# Tuning a minibinder against an L,D-TPase catalytic domain-containing protein

The starting design is a minibinder of 77 residues that rests its first helix, third helix and C-terminal loop against its target, an L,D-TPase catalytic domain-containing protein from Alphaproteobacteria.

Target sequence: MPEQFIPQYVRVKDEFEPGQIIVQPRSHFLYWIEDKNKAIRYGVGVGKAGLEFTGVATIDVKKEWPTWRPTDEIIERSPKLYGKYKGNLDAMEGGPRNPLGARALYLFQNGRDTYFRIHGTTQPSSIGQSVSNGCIRMINSHVTHLYERAPIGTKVTVV

Starting design: QDDEMELARTMMEIEILYRQLKKSGNKELLEEFEEALKELPEKIKSMSREEQIEALAEFLDRFLEKYFKNNPEYYFI

Predicted starting complex, target first:
Amino acid sequence: MPEQFIPQYVRVKDEFEPGQIIVQPRSHFLYWIEDKNKAIRYGVGVGKAGLEFTGVATIDVKKEWPTWRPTDEIIERSPKLYGKYKGNLDAMEGGPRNPLGARALYLFQNGRDTYFRIHGTTQPSSIGQSVSNGCIRMINSHVTHLYERAPIGTKVTVV
Amino acid sequence: QDDEMELARTMMEIEILYRQLKKSGNKELLEEFEEALKELPEKIKSMSREEQIEALAEFLDRFLEKYFKNNPEYYFI
Repeated sequence: MPEQFIPQYVRVKDEFEPGQIIVQPRSHFLYWIEDKNKAIRYGVGVGKAGLEFTGVATIDVKKEWPTWRPTDEIIERSPKLYGKYKGNLDAMEGGPRNPLGARALYLFQNGRDTYFRIHGTTQPSSIGQSVSNGCIRMINSHVTHLYERAPIGTKVTVV
Repeated sequence: QDDEMELARTMMEIEILYRQLKKSGNKELLEEFEEALKELPEKIKSMSREEQIEALAEFLDRFLEKYFKNNPEYYFI
């Protein structure tokens, strides 16, 4: 993983209220504003152009080792692996093969699920890339750290 | 209660700063940090879990301020 995507403390201007998340998809960075003038910067993978969320949301749901339901496209592409999930009858349990990884933070807007998530990954090489279906991917240890800092209700701004 | 998880998370944050210090080229600050880090377990072992968390946070803040003093550029959003 390129050095810039390894987590680091950065100084920020004091205009940013502590306890929020700011995502810069084009630079592939996410910032947890920990305290006045201080943030942790993480590397992220983001969605392809036209699939990404932008705007302001809140984290209303958090899950450790979330379940995952593959899309119909994924099922059709790999029926031996994912055929049993056809028809929304089942979901993959959390674990090392689950593409949502170790944690998921669910973005809501005006009380409604946006279907966008900040989550872990099984593909760390996607960090710094714009290849996902719209969600924000993080290294599992990085999202685990963010998860423990960001309570339910945390504001998330995707710029 | 996840005080043990909070200790582990704070240790991860200390590791983040340690990596930054190693990259910074400031050998004096790095040596000061490493010496203080070696002494830290003994200093806090008799403290309550809550006091240990606070001590680790104070340790981190102290060295972050020293680090930022030597790297004054803003990393803004």

The binder's helix 1 runs from a target helix bearing H145, E148 and R149, past the strand containing Y9, to the target's E3. Helix 3 also covers the target's Y9, with salt bridges to R11 and K38 nearby. The binder's tail pairs its backbone with target R11 and ends against target F16, I22 and Y31.

Every structure here, and every gain, loss or tie, is computed rather than measured. Each step makes a change to the best design so far, called the incumbent.

## 1. E13Y

If the E13Y variant were built, would it bind better than the starting design? Probably not; it is predicted to fall far short.

E13, on binder helix 1, lies against the target's Y9 and H145, hydrogen-bonds to that histidine and forms a salt bridge with R149. Tyrosine removes the charge and adds a bulky ring, either of which could hurt. The variant cannot be placed reliably on the target, and E13 stays.

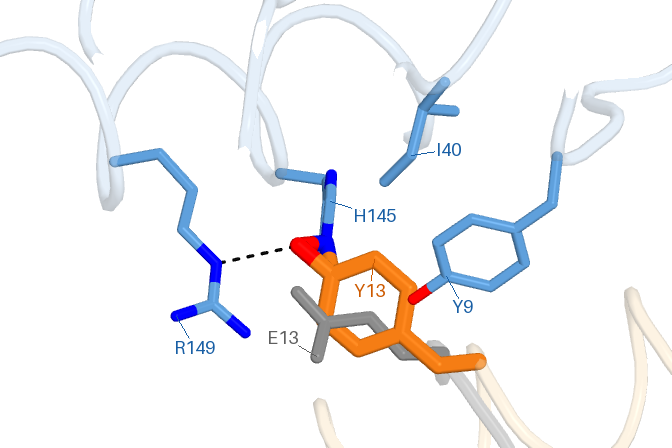
E13Y, with the old side chain in gray, the new one in orange and target Y9, I40, H145 and R149 in blue. Each close-up shows one of several predicted models, with close polar atoms joined by dashes; the description keeps to bonds found in a majority of the models.

## 2. E13L

Does E13L do anything to binding at all? Yes, it is predicted to weaken it.

Leucine is closer to glutamate in size, but can supply neither the hydrogen bond to target H145 nor the salt bridge to R149. Again the binding pose is uncertain. The result suggests that nonpolar packing cannot replace those polar links, and the change is dropped.

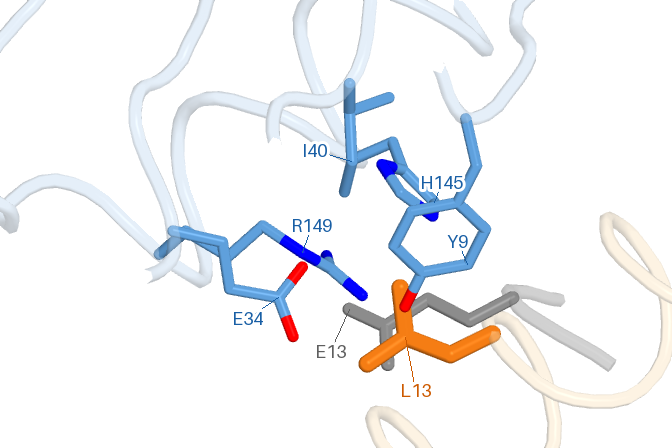
E13L beside target Y9, E34, I40, H145 and R149.

## 3. F68E

Would F68E strengthen the binder's grip? No, the modelled grip is much weaker.

F68, on binder helix 3, spreads its ring over the target's Y9, V10 and R11. Glutamate could in principle pair with that arginine, but no dependable pose emerges. Replacing a broad nonpolar surface with a charge that is costly to bury is a likely cause. F68 stays.

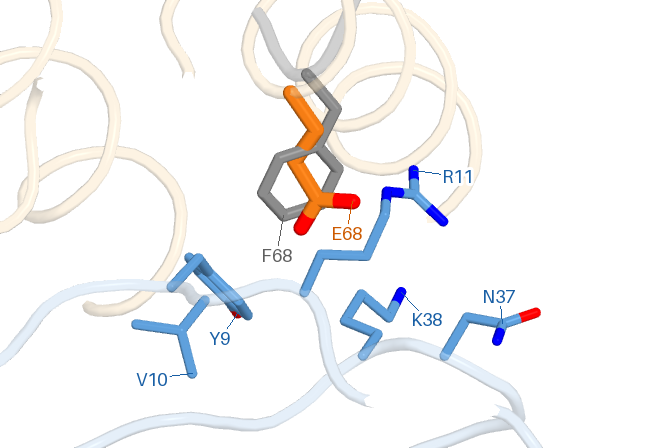
F68E, laid onto the earlier design's pose, with target Y9, V10, R11, N37 and K38.

## 4. Q20H

Does Q20H bring stronger binding than the incumbent's? No, predicted binding weakens sharply.

Q20, on binder helix 1, rests on the target's Q8 and Y9 and hydrogen-bonds to the Y9 backbone. A backbone partner has little freedom to adjust, and histidine's rigid ring may not reach it as glutamine's flexible amide does. With no trustworthy pose for the variant, this remains an inference. Q20 is retained.

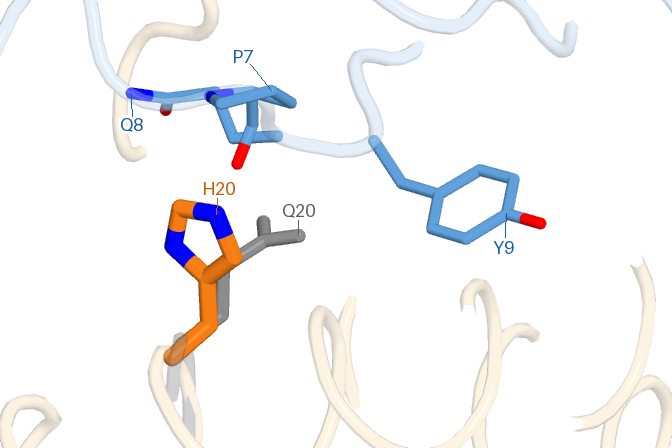
Q20H, superimposed on the earlier design's pose, with target P7, Q8 and Y9.

## 5. F76S

Does F76S make this a weaker binder? No, the prediction is for a stronger one.

F76, in the binder's tail, only grazes the target's R11, V12 and Y31. S76 settles against target V10 and Y31, hydrogen-bonds to Y31 and pairs its backbone with that of R11. Meanwhile binder Y75 leaves target V10 for R11, V12 and K13, and binder Y74 gives up its packing.

The tail appears to slide along the target by one residue, perhaps because a small polar side chain fits where the ring could not. The F76S design becomes the incumbent.

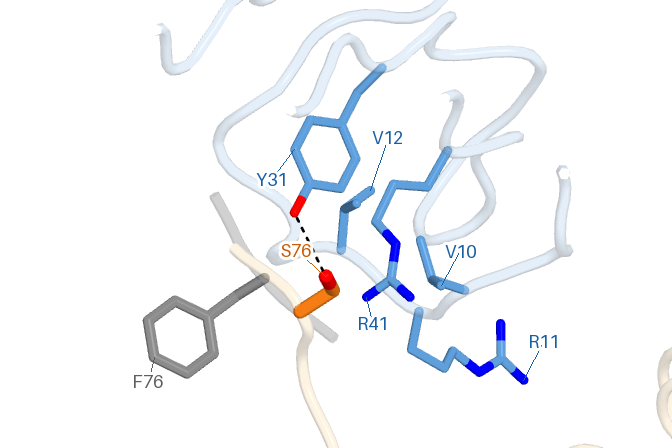
F76S among target V10, R11, V12, Y31 and R41.

## 6. L60Y

Which way does binding move with L60Y? Steeply downward, by the computed estimate.

L60, on binder helix 3, touches the target's Y9 in the starting design. Tyrosine is longer and more rigid and ends in a hydroxyl, so it may crowd the place where both binder helices meet that residue. The variant has no reliable pose to confirm this, and L60 stays.

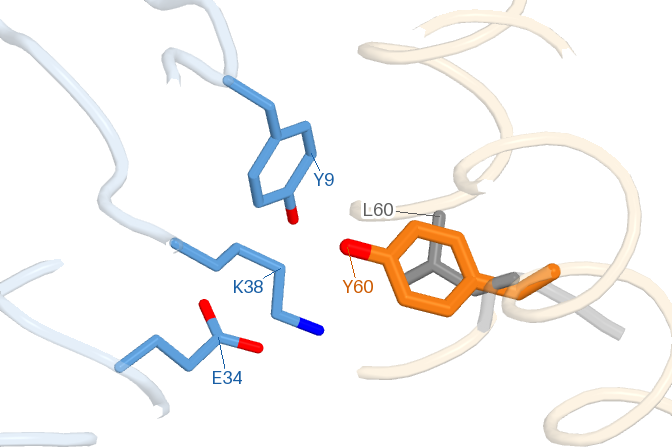
L60Y near target Y9, E34 and K38.

## 7. M12F

Supposing the M12F variant were made, would it beat the incumbent? Most likely yes, as its predicted binding is better.

M12, on binder helix 1, leans on the target's H145. F12 keeps that contact and adds H142, about a turn away on the same target helix. A flat aromatic ring plausibly covers these histidines better than a slender, flexible methionine. M12F is carried forward with F76S.

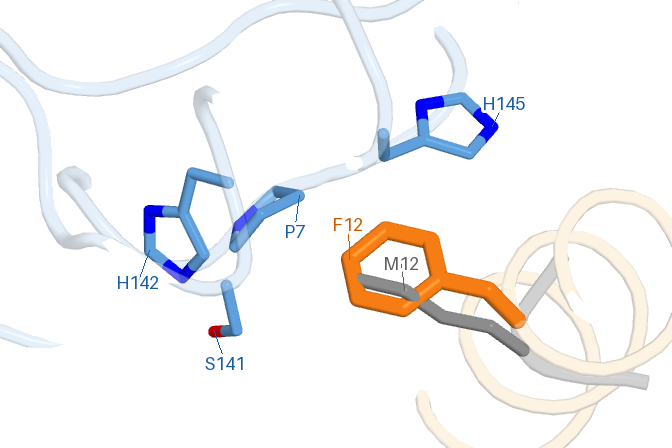
M12F with target P7, S141, H142 and H145.

## 8. Y74K

Does Y74K have any effect on binding? Not really; it is predicted to be neutral.

Since the tail rearranged, binder Y74 only brushes the target's R11, and K74 makes no lasting contact, so there seems little to lose here. Binder F12 picks up target P7 without evident benefit. The incumbent keeps Y74.

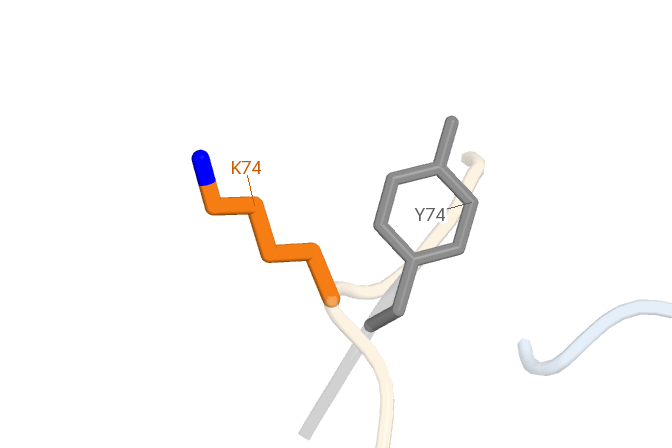
Y74K, with no target residue close enough to be drawn.

## 9. Y75F

Would Y75F tighten the binder's hold? No, modelled binding stays roughly where it was.

Binder Y75 lies along the target's R11, V12 and K13. F75 instead sits on target V10 and takes over the backbone pairing with R11 from binder S76, which also loses its packing. Binder Y74 moves into the vacated site. The tail seems to slip back toward its starting alignment, with gains offsetting losses. The change is not kept.

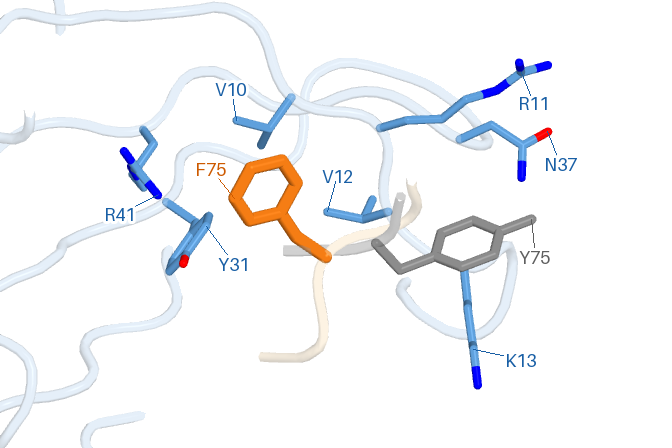
Y75F with target residues including V10, R11, V12, K13 and Y31.

## 10. L64K

Does L64K give stronger binding than the incumbent has? No, the two are predicted to be about level.

L64, on binder helix 3, contacts the target's Y9 and K38. Lysine still lies against Y9, as its long hydrocarbon stem allows, and forms a salt bridge with target E34. Helix 1 gains some packing too, but the bridge between binder D61 and target K38 disappears. These effects may cancel, and L64 remains.

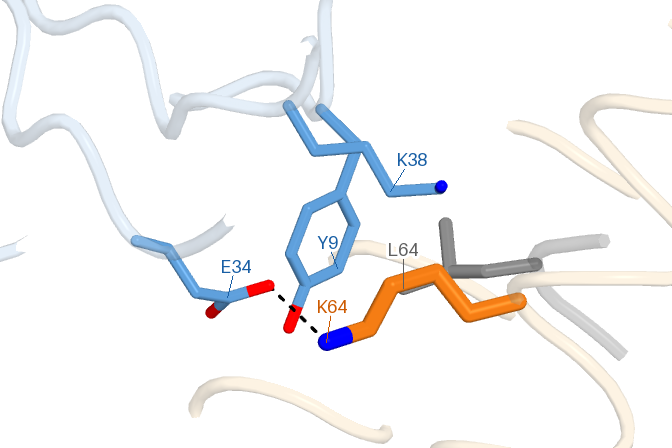
L64K beside target Y9, E34 and K38.

## 11. D61E

Does D61E weaken the binder? No, its expected binding is essentially unchanged.

D61, on binder helix 3, forms a salt bridge with target K38 while sitting near the negative charge of target E34. The longer glutamate keeps the bridge and avoids that close approach, which suggests the repulsion costs little. The incumbent keeps D61.

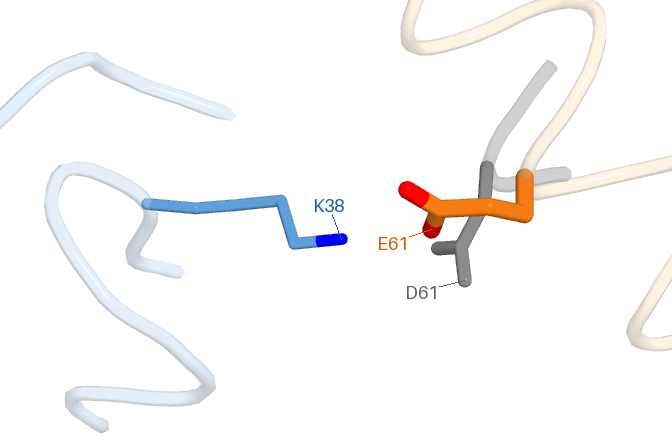
D61E with target K38.

## 12. L64M

In which direction does L64M take binding? Downward, in the prediction.

Methionine touches the target's Y9 and K38 just as leucine does, so its own contacts do not explain the drop. Elsewhere, binder E13 is no longer close to target E34, and binder D61 loses its bridge to K38. That loss may count here because methionine, unlike lysine, brings no replacement bridge. L64 stays.

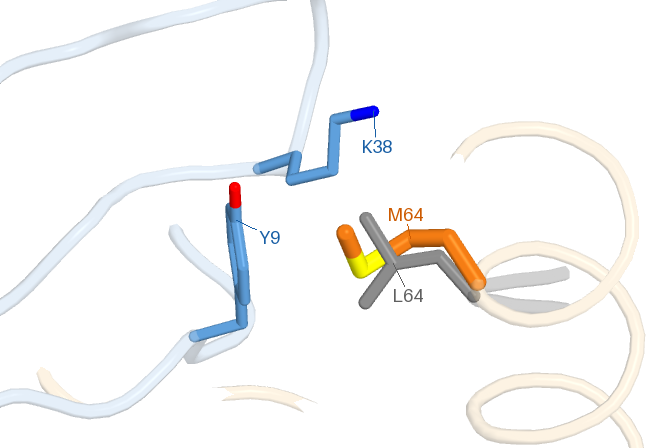
L64M against target Y9 and K38.

## 13. L64Q

If the L64Q variant were built, would it outdo the incumbent? Probably not; its computed binding falls short.

Glutamine keeps the contacts with target Y9 and K38 and adds hydrogen bonds to both. More hydrogen bonds need not help, since an amide gives up bonds with water to make them. Taken together, the variants suggest that this site suits leucine's branched, nonpolar shape, with lysine perhaps compensating through its salt bridge. The change is set aside.

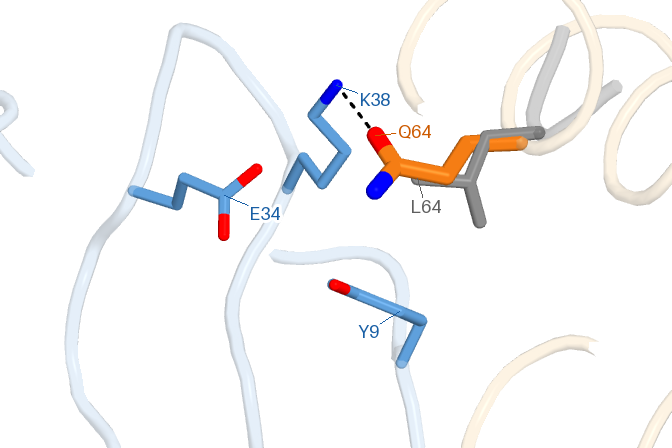
L64Q with target Y9, E34 and K38.

## 14. E13Q

Does E13Q make any difference to binding? Yes, it greatly weakens predicted binding.

Glutamine has nearly glutamate's shape but no charge. Binder Q13 hydrogen-bonds to the target's Y9 and H145 and rests against both and I40, yet the salt bridge with R149 is gone. Binder M5 also loses touch with target E148. Since every uncharged replacement tried does worse, the negative charge is probably what matters, even with target E34 nearby. The contacts do not explain why glutamine suffers more than leucine. E13 stays.

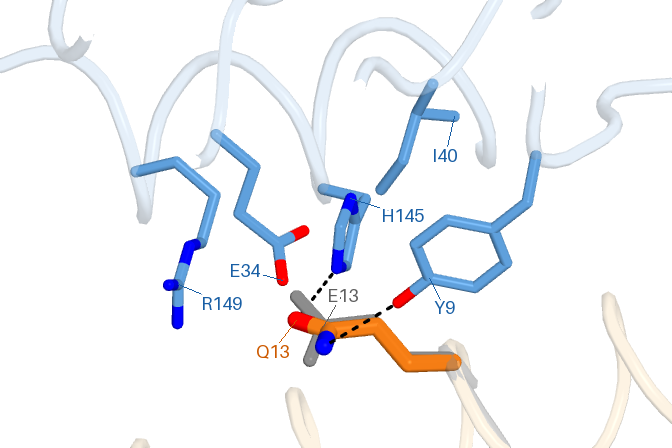
E13Q among target Y9, E34, I40, H145 and R149.

## 15. Y74F

Would Y74F give the binder a firmer grip? No, the predicted grip is about the same.

With or without its hydroxyl, this binder ring only skims the target's R11. As with lysine at this position, the side chain appears to contribute little in the tail's present alignment. The incumbent is unchanged.

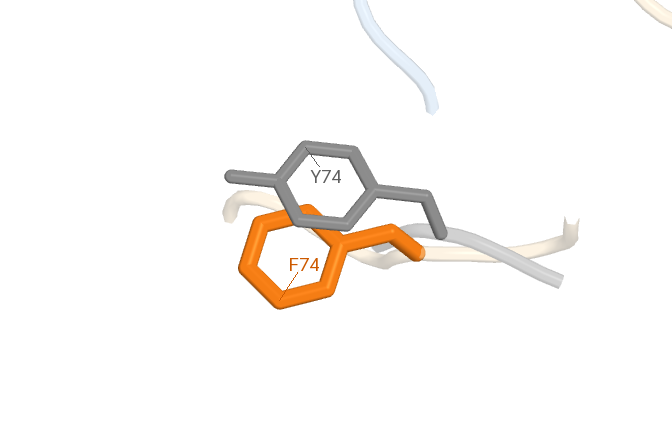
Y74F, with no target residue near enough to appear.

## 16. F68Q

Does F68Q lead to stronger binding than the incumbent's? No, modelled binding weakens.

In the incumbent, binder F68 covers the target's Y9, V10, R11 and K38. Q68 loses this packing and makes only a backbone hydrogen bond with R11, apparently a poor exchange for the ring's broad contact. F68 is retained.

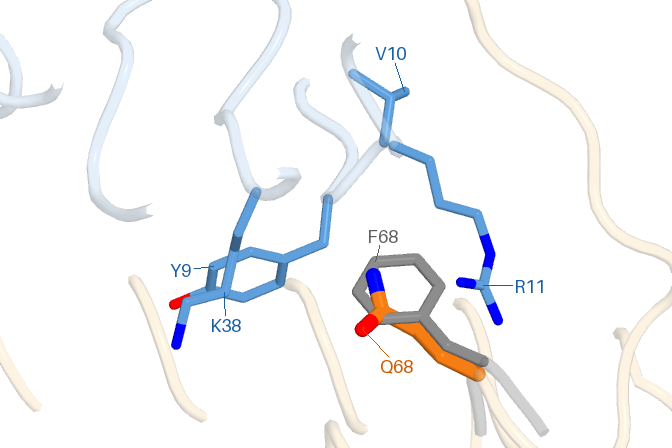
F68Q beside target Y9, V10, R11 and K38.

## 17. F68R

Does F68R make the design a weaker binder? Yes, it is predicted to be far weaker.

Arginine removes the ring that covers the target strand and would bring a positive charge near the target's R11 and K38. No convincing pose is found. Repulsion may contribute, but glutamate also fares very badly and neutral glutamine less so, which suggests that the site wants nonpolar packing and resists either charge. F68 stays.

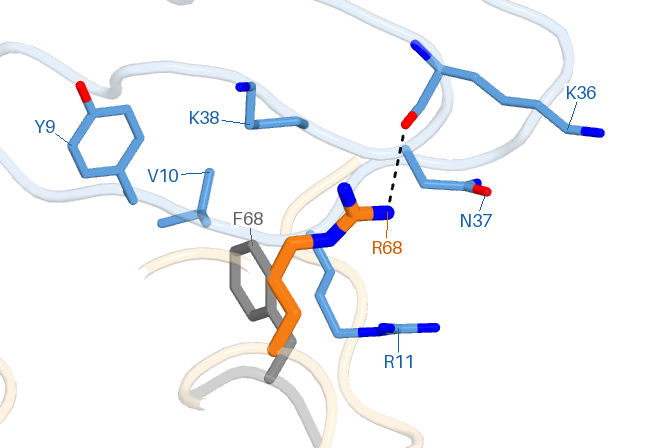
F68R with target Y9, V10, R11, K36, N37 and K38.

## 18. R9A

Where does binding go with R9A? Upward, according to the prediction.

R9, on binder helix 1, lies against the target's H145, E148 and R149, placing its positive charge close to that of R149. Alanine keeps only the E148 contact. Binder T10 now hydrogen-bonds to target R149, and binder F12 reaches target P7. On the other side of the balance, binder M5 leaves E148 and binder E6 approaches it with a like charge.

Removing a bulky, repelling side chain plausibly lets the helix settle better, outweighing those costs. R9A is kept.

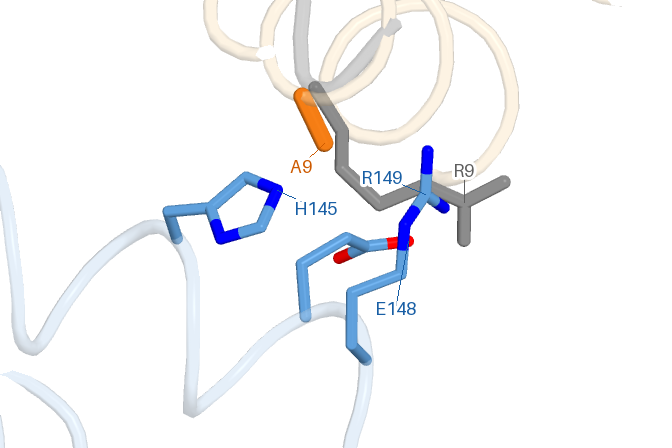
R9A near target H145, E148 and R149.

## The resulting design and what the target favors

The best design overall carries R9A, M12F and F76S. It is predicted to bind far better than the start, and its interface is modelled with confidence.

Final design: QDDEMELAATMFEIEILYRQLKKSGNKELLEEFEEALKELPEKIKSMSREEQIEALAEFLDRFLEKYFKNNPEYYSI

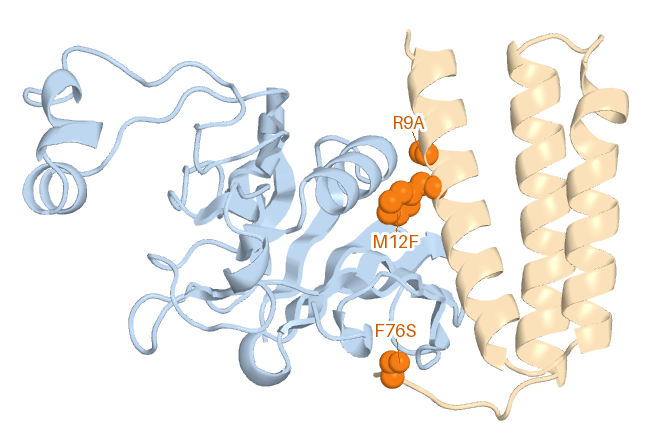
The whole final complex, with the target in pale blue, the binder in pale orange and the side chains changed by R9A, M12F and F76S as orange spheres.

The predictions favor a binder that surrounds the target's Y9 and its strand. That calls for a nonpolar ring at binder position 68, leucines at 60 and 64, and a glutamine at 20 that can reach the strand's backbone. Lysine is tolerated at 64, but methionine and glutamine there are best avoided, as are polar or charged residues at 68, tyrosine at 60 and histidine at 20.

Facing the target helix that bears H142, H145 and R149, they favor a negatively charged glutamate at binder position 13, an aromatic ring at 12 and a small, neutral residue at 9. Avoid removing the charge that pairs with target R149 or setting another positive charge beside it.

In the tail, they favor a small polar residue at binder position 76, able to meet target Y31 while the backbone pairs with R11. Binder positions 61, 74 and 75 accept the changes tried with little predicted effect.